Target, a DUF4360 domain-containing protein from Actinomadura: MKFLDRRERVHKGMLVLGAVVAGLTAAATPAGAGSRPAHGPVGVTIVIAAANGSGCPPGTVRTQLDPDRDGFKVVYSQHRAQVGGSSSPADSRKNCQILLKVRVPDGYSYAISQVRSHGYAQLQDGANALHKGAFYFQGVLDGTRITHELKGAFRGNWRFTDTLPVLDWTRCGEEPDLILYTELRVDKGTSDPAKVSFISMDSTDQDAGTTYRLAWRTCP

Starting minibinder, 65 residues: MNEIEIIVTEEDIWVFLRGKDITIDDVMKKVKDLPKEKREKIKKELEEQESNLLKNGFLFIIIDL

Backbone model:
């Protein structure tokens, strides 16, 4: 589904009451409601209330809020899928479902503006891997999906950056739970079944994990 | 109370469950009007995830169609 921002139809001069954006007095406000701080307010906290999945067994997932509260990272220590060799069928698909409690100071709402995903993979020629991400604000009927494929032969760090074209802002005065989902799959395809192919998103592969950038808006 | 949220799209089915007493049958009752093919996919995925739901009282899954 395409999310077209209404602000794309507004030129700098049309909703501006006589001044160009960023003039000395900055009297005119360009399109958009409320202010957009560069950083999150002091007092933001993020807590994992629950986590499920073969990719995040108990005690293997944590979060780190950025010092400026403009993003957070989720760090996994056991999020890896594999096929081939002595792998079991269950090894070929791993997922992690995280229920986050995000506390926000009064007068602010936020949105996730970007998701960066980092990991390591070793895929035999003919094997394929899939990374799926999603997030969902509870009570909102629309969530965000991210899907990326890696084809073998591949050996190295993988990275995907997904900048969201339309932001789903939290409602002012509400603190919905934020649900994060990640999934890793590997398929042997035409690869040698005696050789292991894998994709990982755990910290043992350096800087692996997901980073969520936050956009902030003050409430009217 | 128990929360069962199900979103069906052309590409997938999103299932969010939260509560201490949710069973697979509770979910299957909620989706009884969906086509049999989709109901079977939901049931299969829920059976694979049943221990996670029972352990934490929380489940969020995305089922590809």
């Amino acid at each position: 589904m395409k999310f077209l921002d209404r602000r794309e139809r507004v030129h700098k001069g049309m909703l501006v009451l006589g001044a160009v954006v960023a003039g000395l007095t900055a009297a005119a406000t360009p399109a958009g409601a409320g202010s957009r701080p560069a950083h999150g307010p002091v007092g933001v906290t993020i807590v994992i209330a629950a986590a499920n999945g073969s990719g995040c067994p108990p005690g293997t997932v944590r979060t780190q809020l950025d010092p400026d509260r403009d993003g957070f990272k989720v760090v996994y220590s056991q999020h890896r899928a594999q096929v081939g060799g002595s792998s079991s069928p269950a090894d070929s698909r791993k997922n992690c479902q995280i229920l986050l409690k995000v506390r926000v100071p009064d007068g602010y709402s936020y949105a996730i503006s970007q998701v960066r995903s980092h990991g390591y993979a070793q895929l035999q020629d003919g094997a394929n891997a899939l990374h799926k991400g999603a997030f969902y604000f509870q009570g909102v009927l629309d969530g965000t999906r991210i899907t990326h494929e890696l084809k073998g032969a591949f050996r190295g760090n993988w990275r995907f950056t997904d900048t969201l074209p339309v932001l789903d802002w939290t409602r002012c005065g509400e603190e919905p739970d934020l649900i994060l989902y990640t999934e890793l799959r590997v398929d042997k395809g035409t690869s040698d079944p005696a050789k292991v192919s894998f994709i990982s998103m755990d910290s043992t592969d350096q800087d692996a994990g997901t980073t969520y950038r936050l956009a902030w808006r003050t409430c009217p | 109370m128990n929360e069962i949220e199900i979103i069906v799209t052309e590409e997938d089915i999103w299932v969010f469950l939260r509560g201490k007493d949710i069973t697979i049958d509770d979910v299957m009752k909620k989706v009884k009007d969906l086509p049999k093919e989709k109901r079977e996919k939901i049931k299969k995925e829920l059976e694979e995830q049943e221990s996670n739901l029972l352990k934490n009282g929380f489940l969020f899954i995305i089922i590809d169609l």

The site lies mostly on the target's β-strands. From the binder's third strand, F58 rests against target A50, Q97, I98, L99 and I179, while F60 and I62 meet target Y181. From the second strand, binder W14 and F16 flank target Y136. Salt bridges join binder D12 to target R145, binder R18 to target D177, binder E45 to target R93, and binder D64 to target K132 and R185. All structures and binding effects described here are computed, not measured.

Trial 1, T9Y+F60Q, is expected to reduce affinity greatly relative to the starting design. Binder T9 only grazes target R145, but binder F60 lies against target Y136, I179 and Y181 and makes a backbone hydrogen bond to Q97. The variant cannot be placed reliably on the target. Putting a polar amide on this largely nonpolar patch is a plausible cause, though the two substitutions are not separated. The starting design remains the parent sequence, the best so far and the basis for the next trial.

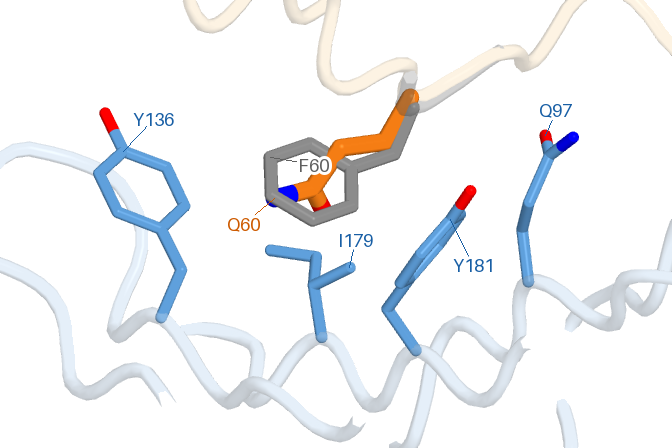
F60Q laid onto the parent pose near target Q97, Y136, I179 and Y181, with the old side chain gray, the new one orange and target residues blue. The close-ups each come from a single predicted structure, whose polar contacts are dashed; the discussion ignores those that don't recur across predictions.

Trial 2 combines I7P+D12G+I61E+I62T and is far less likely to bind, by the model. In the parent, binder I7 contacts target Y136 and L141, binder D12 pairs with target R145, and binder I62 leans on target Y181, which binder I61 only brushes. No dependable complex emerges. Proline may disrupt the first strand, glycine cannot keep the salt bridge, and the third strand becomes more polar, so any of these could contribute.

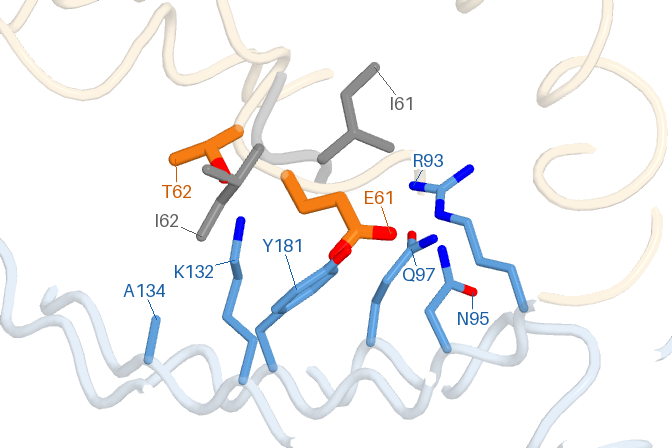
I62T and I61E laid onto the parent pose near target N95, Q97, K132 and Y181.

In trial 3, T9Y+N52G is expected to enhance affinity. Binder Y9 now lies against target R145, plausibly because a ring offers arginine a broader surface than threonine does. Binder G52 gives up its predecessor's contact with target N52, but the pose shifts and binder K55 and F58 pack there instead. Binder D12 stops packing against target R145, keeping the salt bridge, and binder F58 leaves target I179. Both substitutions enter the parent sequence, and the tolerance of T9Y here points toward F60Q as the problem in trial 1.

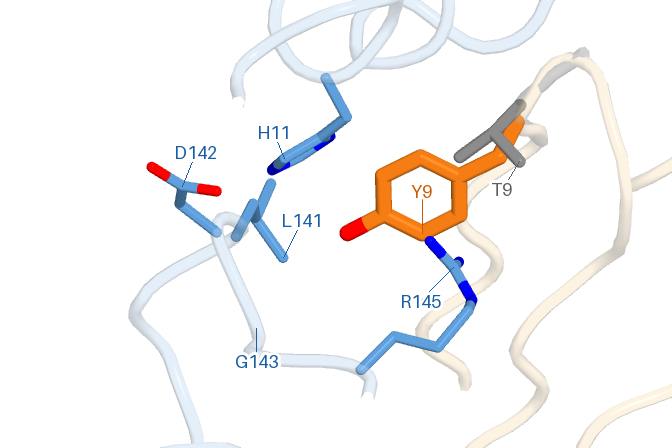
T9Y near target H11, L141 and R145, with the old binder laid onto the new pose.

Trial 4, D12L+E45I, makes binding much less likely, by the model. Binder D12 and E45 form salt bridges with target R145 and R93, respectively, and with both replaced the binder has no well-defined position. Hydrocarbon side chains cannot complement the arginines' charge, which suggests that at least one of these acids matters.

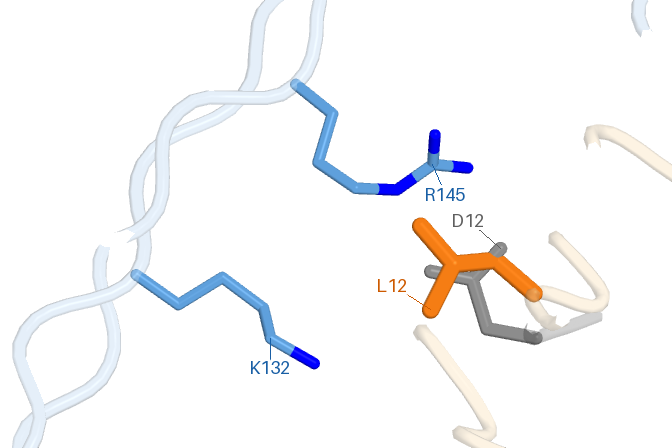
D12L laid onto the parent pose beside target K132 and R145.

A large reduction in affinity is expected from trial 5, I7G+F58G. Binder I7 touches target H11, Y136 and L141, while binder F58 covers target A50 to N52 and Q97 to L99. The variant's placement is uncertain. Glycine removes both packing surfaces and is a poor strand former, so the fold may suffer along with the interface.

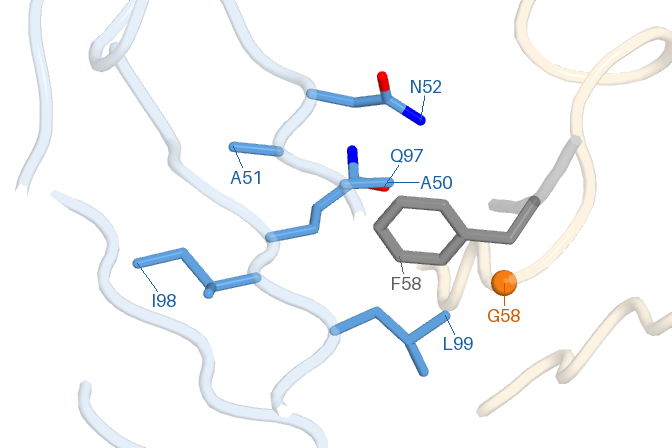
F58G laid onto the parent pose among target A50, N52, Q97 and L99.

Trial 6, E5T+W14V+K55H+I62M, is expected to leave affinity about unchanged. Binder T5 loses glutamate's hydrogen bonds to target Y136 and Q138. Where binder W14 spans target A134, Y136 and G143 to R145, valine reaches only Y136. Binder H55 keeps lysine's contacts with target N52, and binder M62 retains target Y181 while adding packing against R145 and a backbone hydrogen bond to R93. As the pose shifts, binder I7 and F16 leave target Y136, binder Y9 hydrogen bonds to it, and binder D12 pairs with target K132. Gains seem to offset losses, and the parent sequence stays.

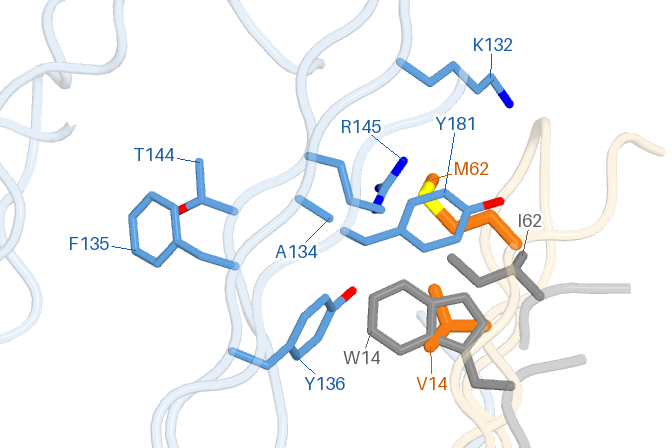
I62M and W14V with target A134, Y136, R145 and Y181.

With E5P+R18H+K55L+N56M, trial 7 is much less likely to bind, by the model. In the parent, binder E5 hydrogen bonds to target Y136 and Q138, binder R18 engages target Q138 and D177, and binder K55 and N56 both bond to target N52. No convincing arrangement is found for the variant. Losing several polar side-chain contacts at once may explain this, as may another proline in the first strand.

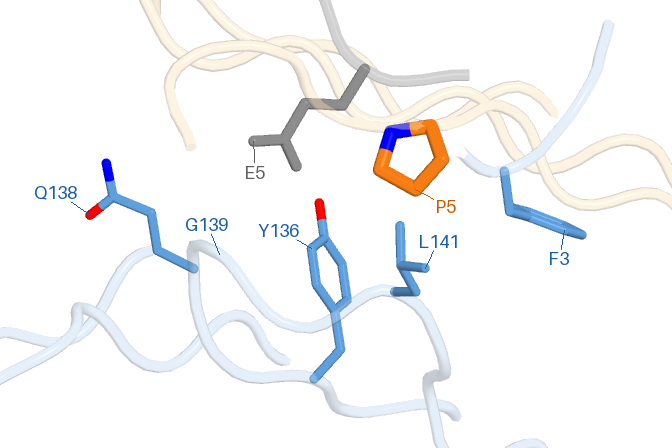
E5P near target Y136, Q138 and L141.

Trial 8 tests E5I+F58N, which is expected to reduce affinity sharply. No reliable pose results. Isoleucine cannot make binder E5's hydrogen bonds to target Y136 and Q138, and asparagine is probably too small and polar to replace the ring of binder F58 against target A50, I98 and L99.

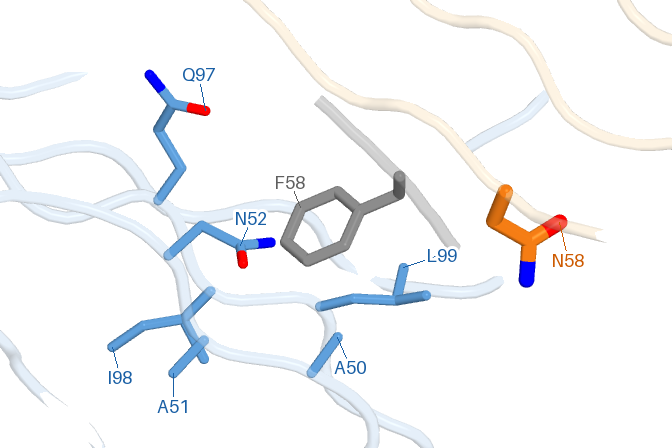
F58N with target A50, N52, Q97, I98 and L99.

Trial 9, E5Y+Y9W+W14H+D64Q, is far less likely to bind, by the model, and its contacts cannot be assigned with confidence. Binder E5, Y9 and W14 together cover the area around target Y136 and R145, where differently sized side chains may fit poorly. Neutral glutamine also cannot preserve the salt bridges from binder D64 to target K132 and R185. The individual effects remain unresolved.

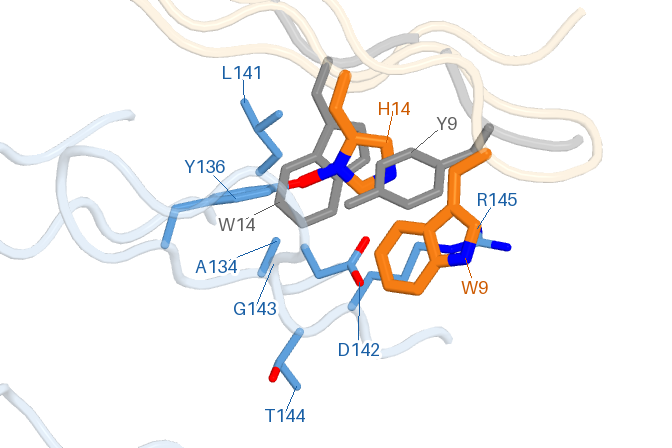
W14H and Y9W with target A134, Y136, G143 and R145.

For trial 10, I7E+F58H, affinity is expected to fall steeply. The first substitution puts a charge where binder I7 meets target Y136 and L141. The second offers a smaller, more polar ring to target A50, I98 and L99. The binding mode is left uncertain. Together with trials 5 and 8, this suggests that binder position 58 needs nonpolar bulk, although each of these variants carries a second change.

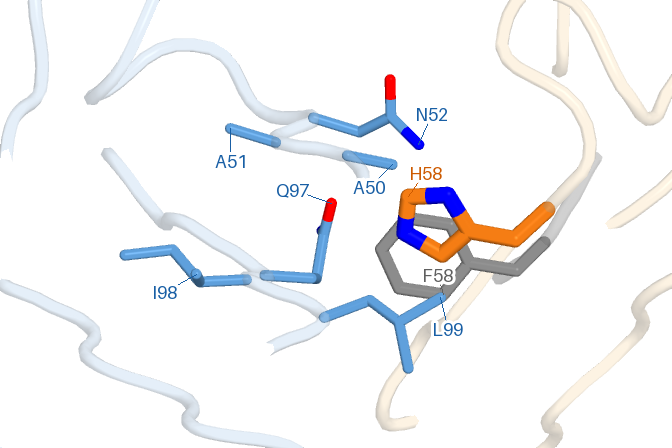
F58H with target A50, N52, Q97, I98 and L99.

Trial 11, K30V+I61V, is more likely to bind, by the model. Binder K30, in the first helix, has no lasting target contact, whereas valine rests against target F3, a suitable nonpolar partner. Binder V61, like the isoleucine before it, only skims the target. Elsewhere, binder E48 gains a salt bridge to target R93, binder Q49 hydrogen bonds to target Q97, and binder F58 regains target I179. These gains may outweigh the loss of packing by binder I7 on target Y136 and binder W14 on target T144, and of binder K55's backbone bond to target N52. Both substitutions join the parent sequence.

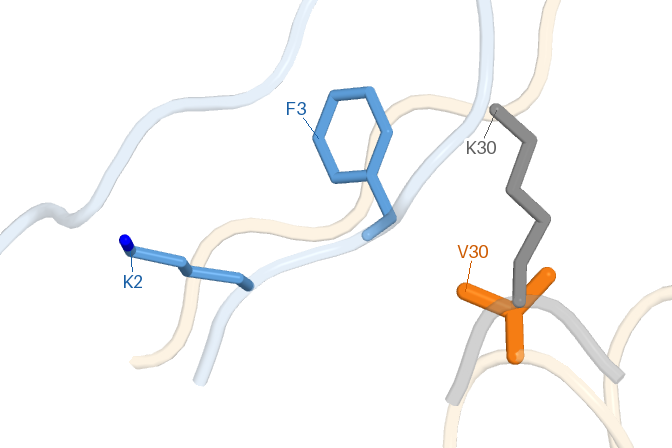
K30V beside target K2 and F3.

Trial 12 introduces I7S+E11D+R18K+N56T and is expected to enhance affinity. Binder S7 loses isoleucine's contact with target H11, and binder D11 loses glutamate's salt bridge to target R145. Binder K18, like arginine, pairs with target D177 while sitting near the like charge of K101. Binder T56 keeps a hydrogen bond to target N52 and now packs against it, but releases A50 and A51. A salt bridge from binder E3 to target R7 also disappears. The contacts do not readily explain the improvement. All four substitutions are carried forward.

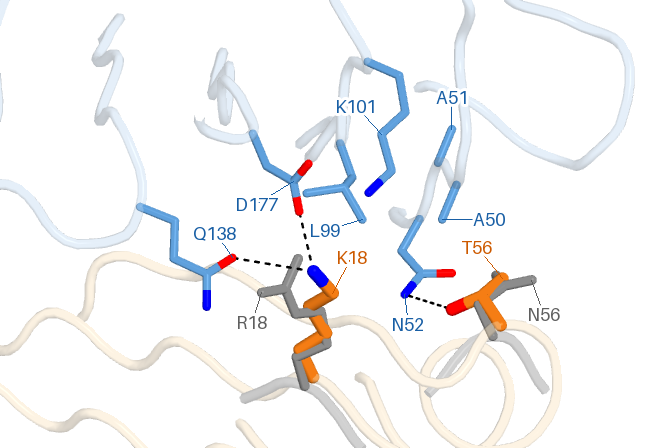
R18K and N56T with target A50, A51, N52, K101 and D177.

In trial 13, L53K+F58Y+F60M+D64T makes binding far less likely, by the model. No trustworthy complex is obtained. Binder L53 hardly reaches target N52, but the other positions are well engaged. Tyrosine brings a hydroxyl toward target L99 and I179, methionine removes the ring facing target Y181, and threonine lacks the charge to pair with target K132 and R185. Even fairly conservative changes along the third strand may be costly in combination.

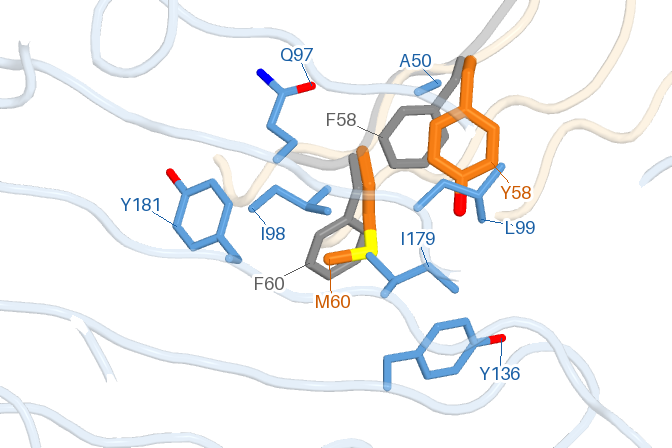
F58Y and F60M laid onto the parent pose near target Q97, L99, I179 and Y181.

Trial 14, I4E+E5Q+S7Y+E45W, is expected to reduce affinity greatly and yields no clear binding mode. Binder I4 only brushes target E8 and R9, and binder S7 has no steady partner. Binder E5 and E45, however, form salt bridges with target R9 and R93, respectively. Removing these charges is one possible cause, consistent with trial 4, and a glutamate placed near target E8 is another.

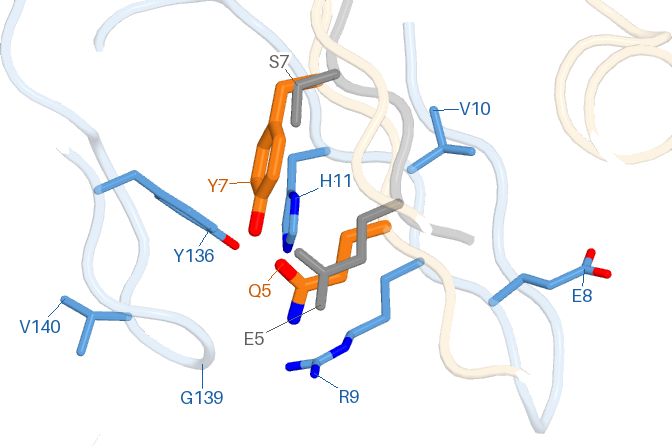
S7Y and E5Q laid onto the parent pose near target R9, H11 and Y136.

Trial 15, I4N+D33M, is much less likely to bind, by the model, and cannot be positioned reliably. Binder I4 makes only glancing contact with target E8 and R9, and binder D33, in a loop, makes none that persists, so the contacts offer little explanation. Since both polar replacements of I4 occur in variants that fare poorly, this strand residue may support the binder's own fold.

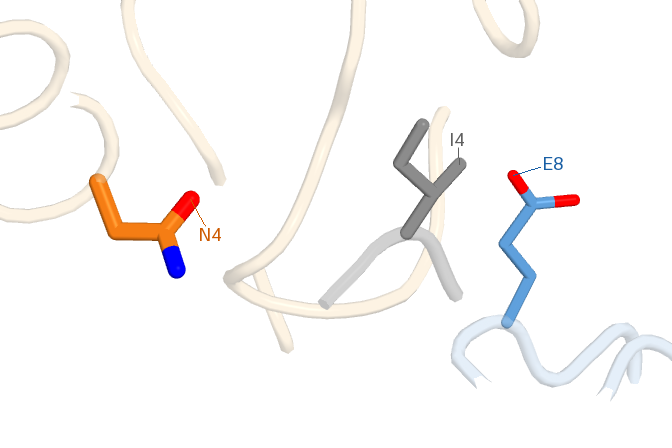
I4N laid onto the parent pose beside target E8.

The best design overall comes from trial 12 and carries I7S+T9Y+E11D+R18K+K30V+N52G+N56T+I61V. Its interface is predicted with confidence, and its expected affinity is far higher than that of the starting design.

Final sequence: MNEIEISVYEDDIWVFLKGKDITIDDVMKVVKDLPKEKREKIKKELEEQESGLLKTGFLFVIIDL

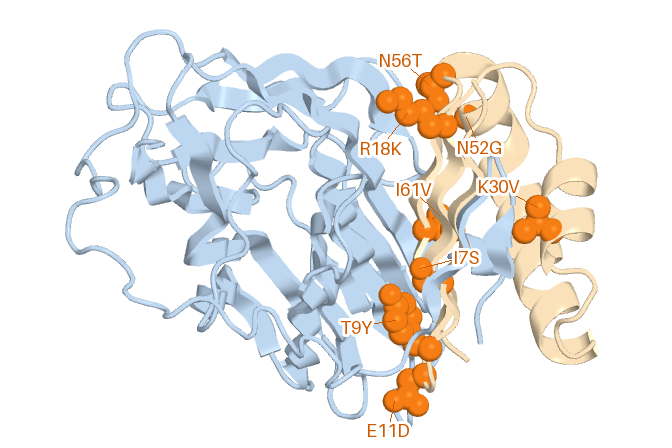
The whole final complex, with the target pale blue, the binder pale orange and side chains that differ from the start as orange spheres.

The predictions favor a binder whose third strand supplies nonpolar packing: phenylalanine at 58 against target A50, I98, L99 and I179, phenylalanine at 60 against target I179 and Y181, and isoleucine or perhaps methionine at 62 against target Y181. The two phenylalanines also make backbone hydrogen bonds to target N52 and Q97. Binder W14 and F16 extend the packed surface, though valine at 14 is tolerated alongside other changes.

Around this core, the favored design places acids opposite basic residues: binder E5 at target R9, binder D12 at target R145, binder E45 and E48 at target R93, and binder D64 at target K132 and R185. Lysine or arginine at binder position 18 suits target D177, and a small hydrogen-bonding side chain at 56 suits target N52. Tyrosine at 9 and valine at 30 accompany predicted gains.

Because every trial combines substitutions, these preferences are inferences. Within that limit, the predictions argue against shrinking either third-strand phenylalanine or making it more polar, neutralizing the acids at binder positions 12, 45 and 64, putting proline in the first strand, or replacing binder I4 with a polar residue.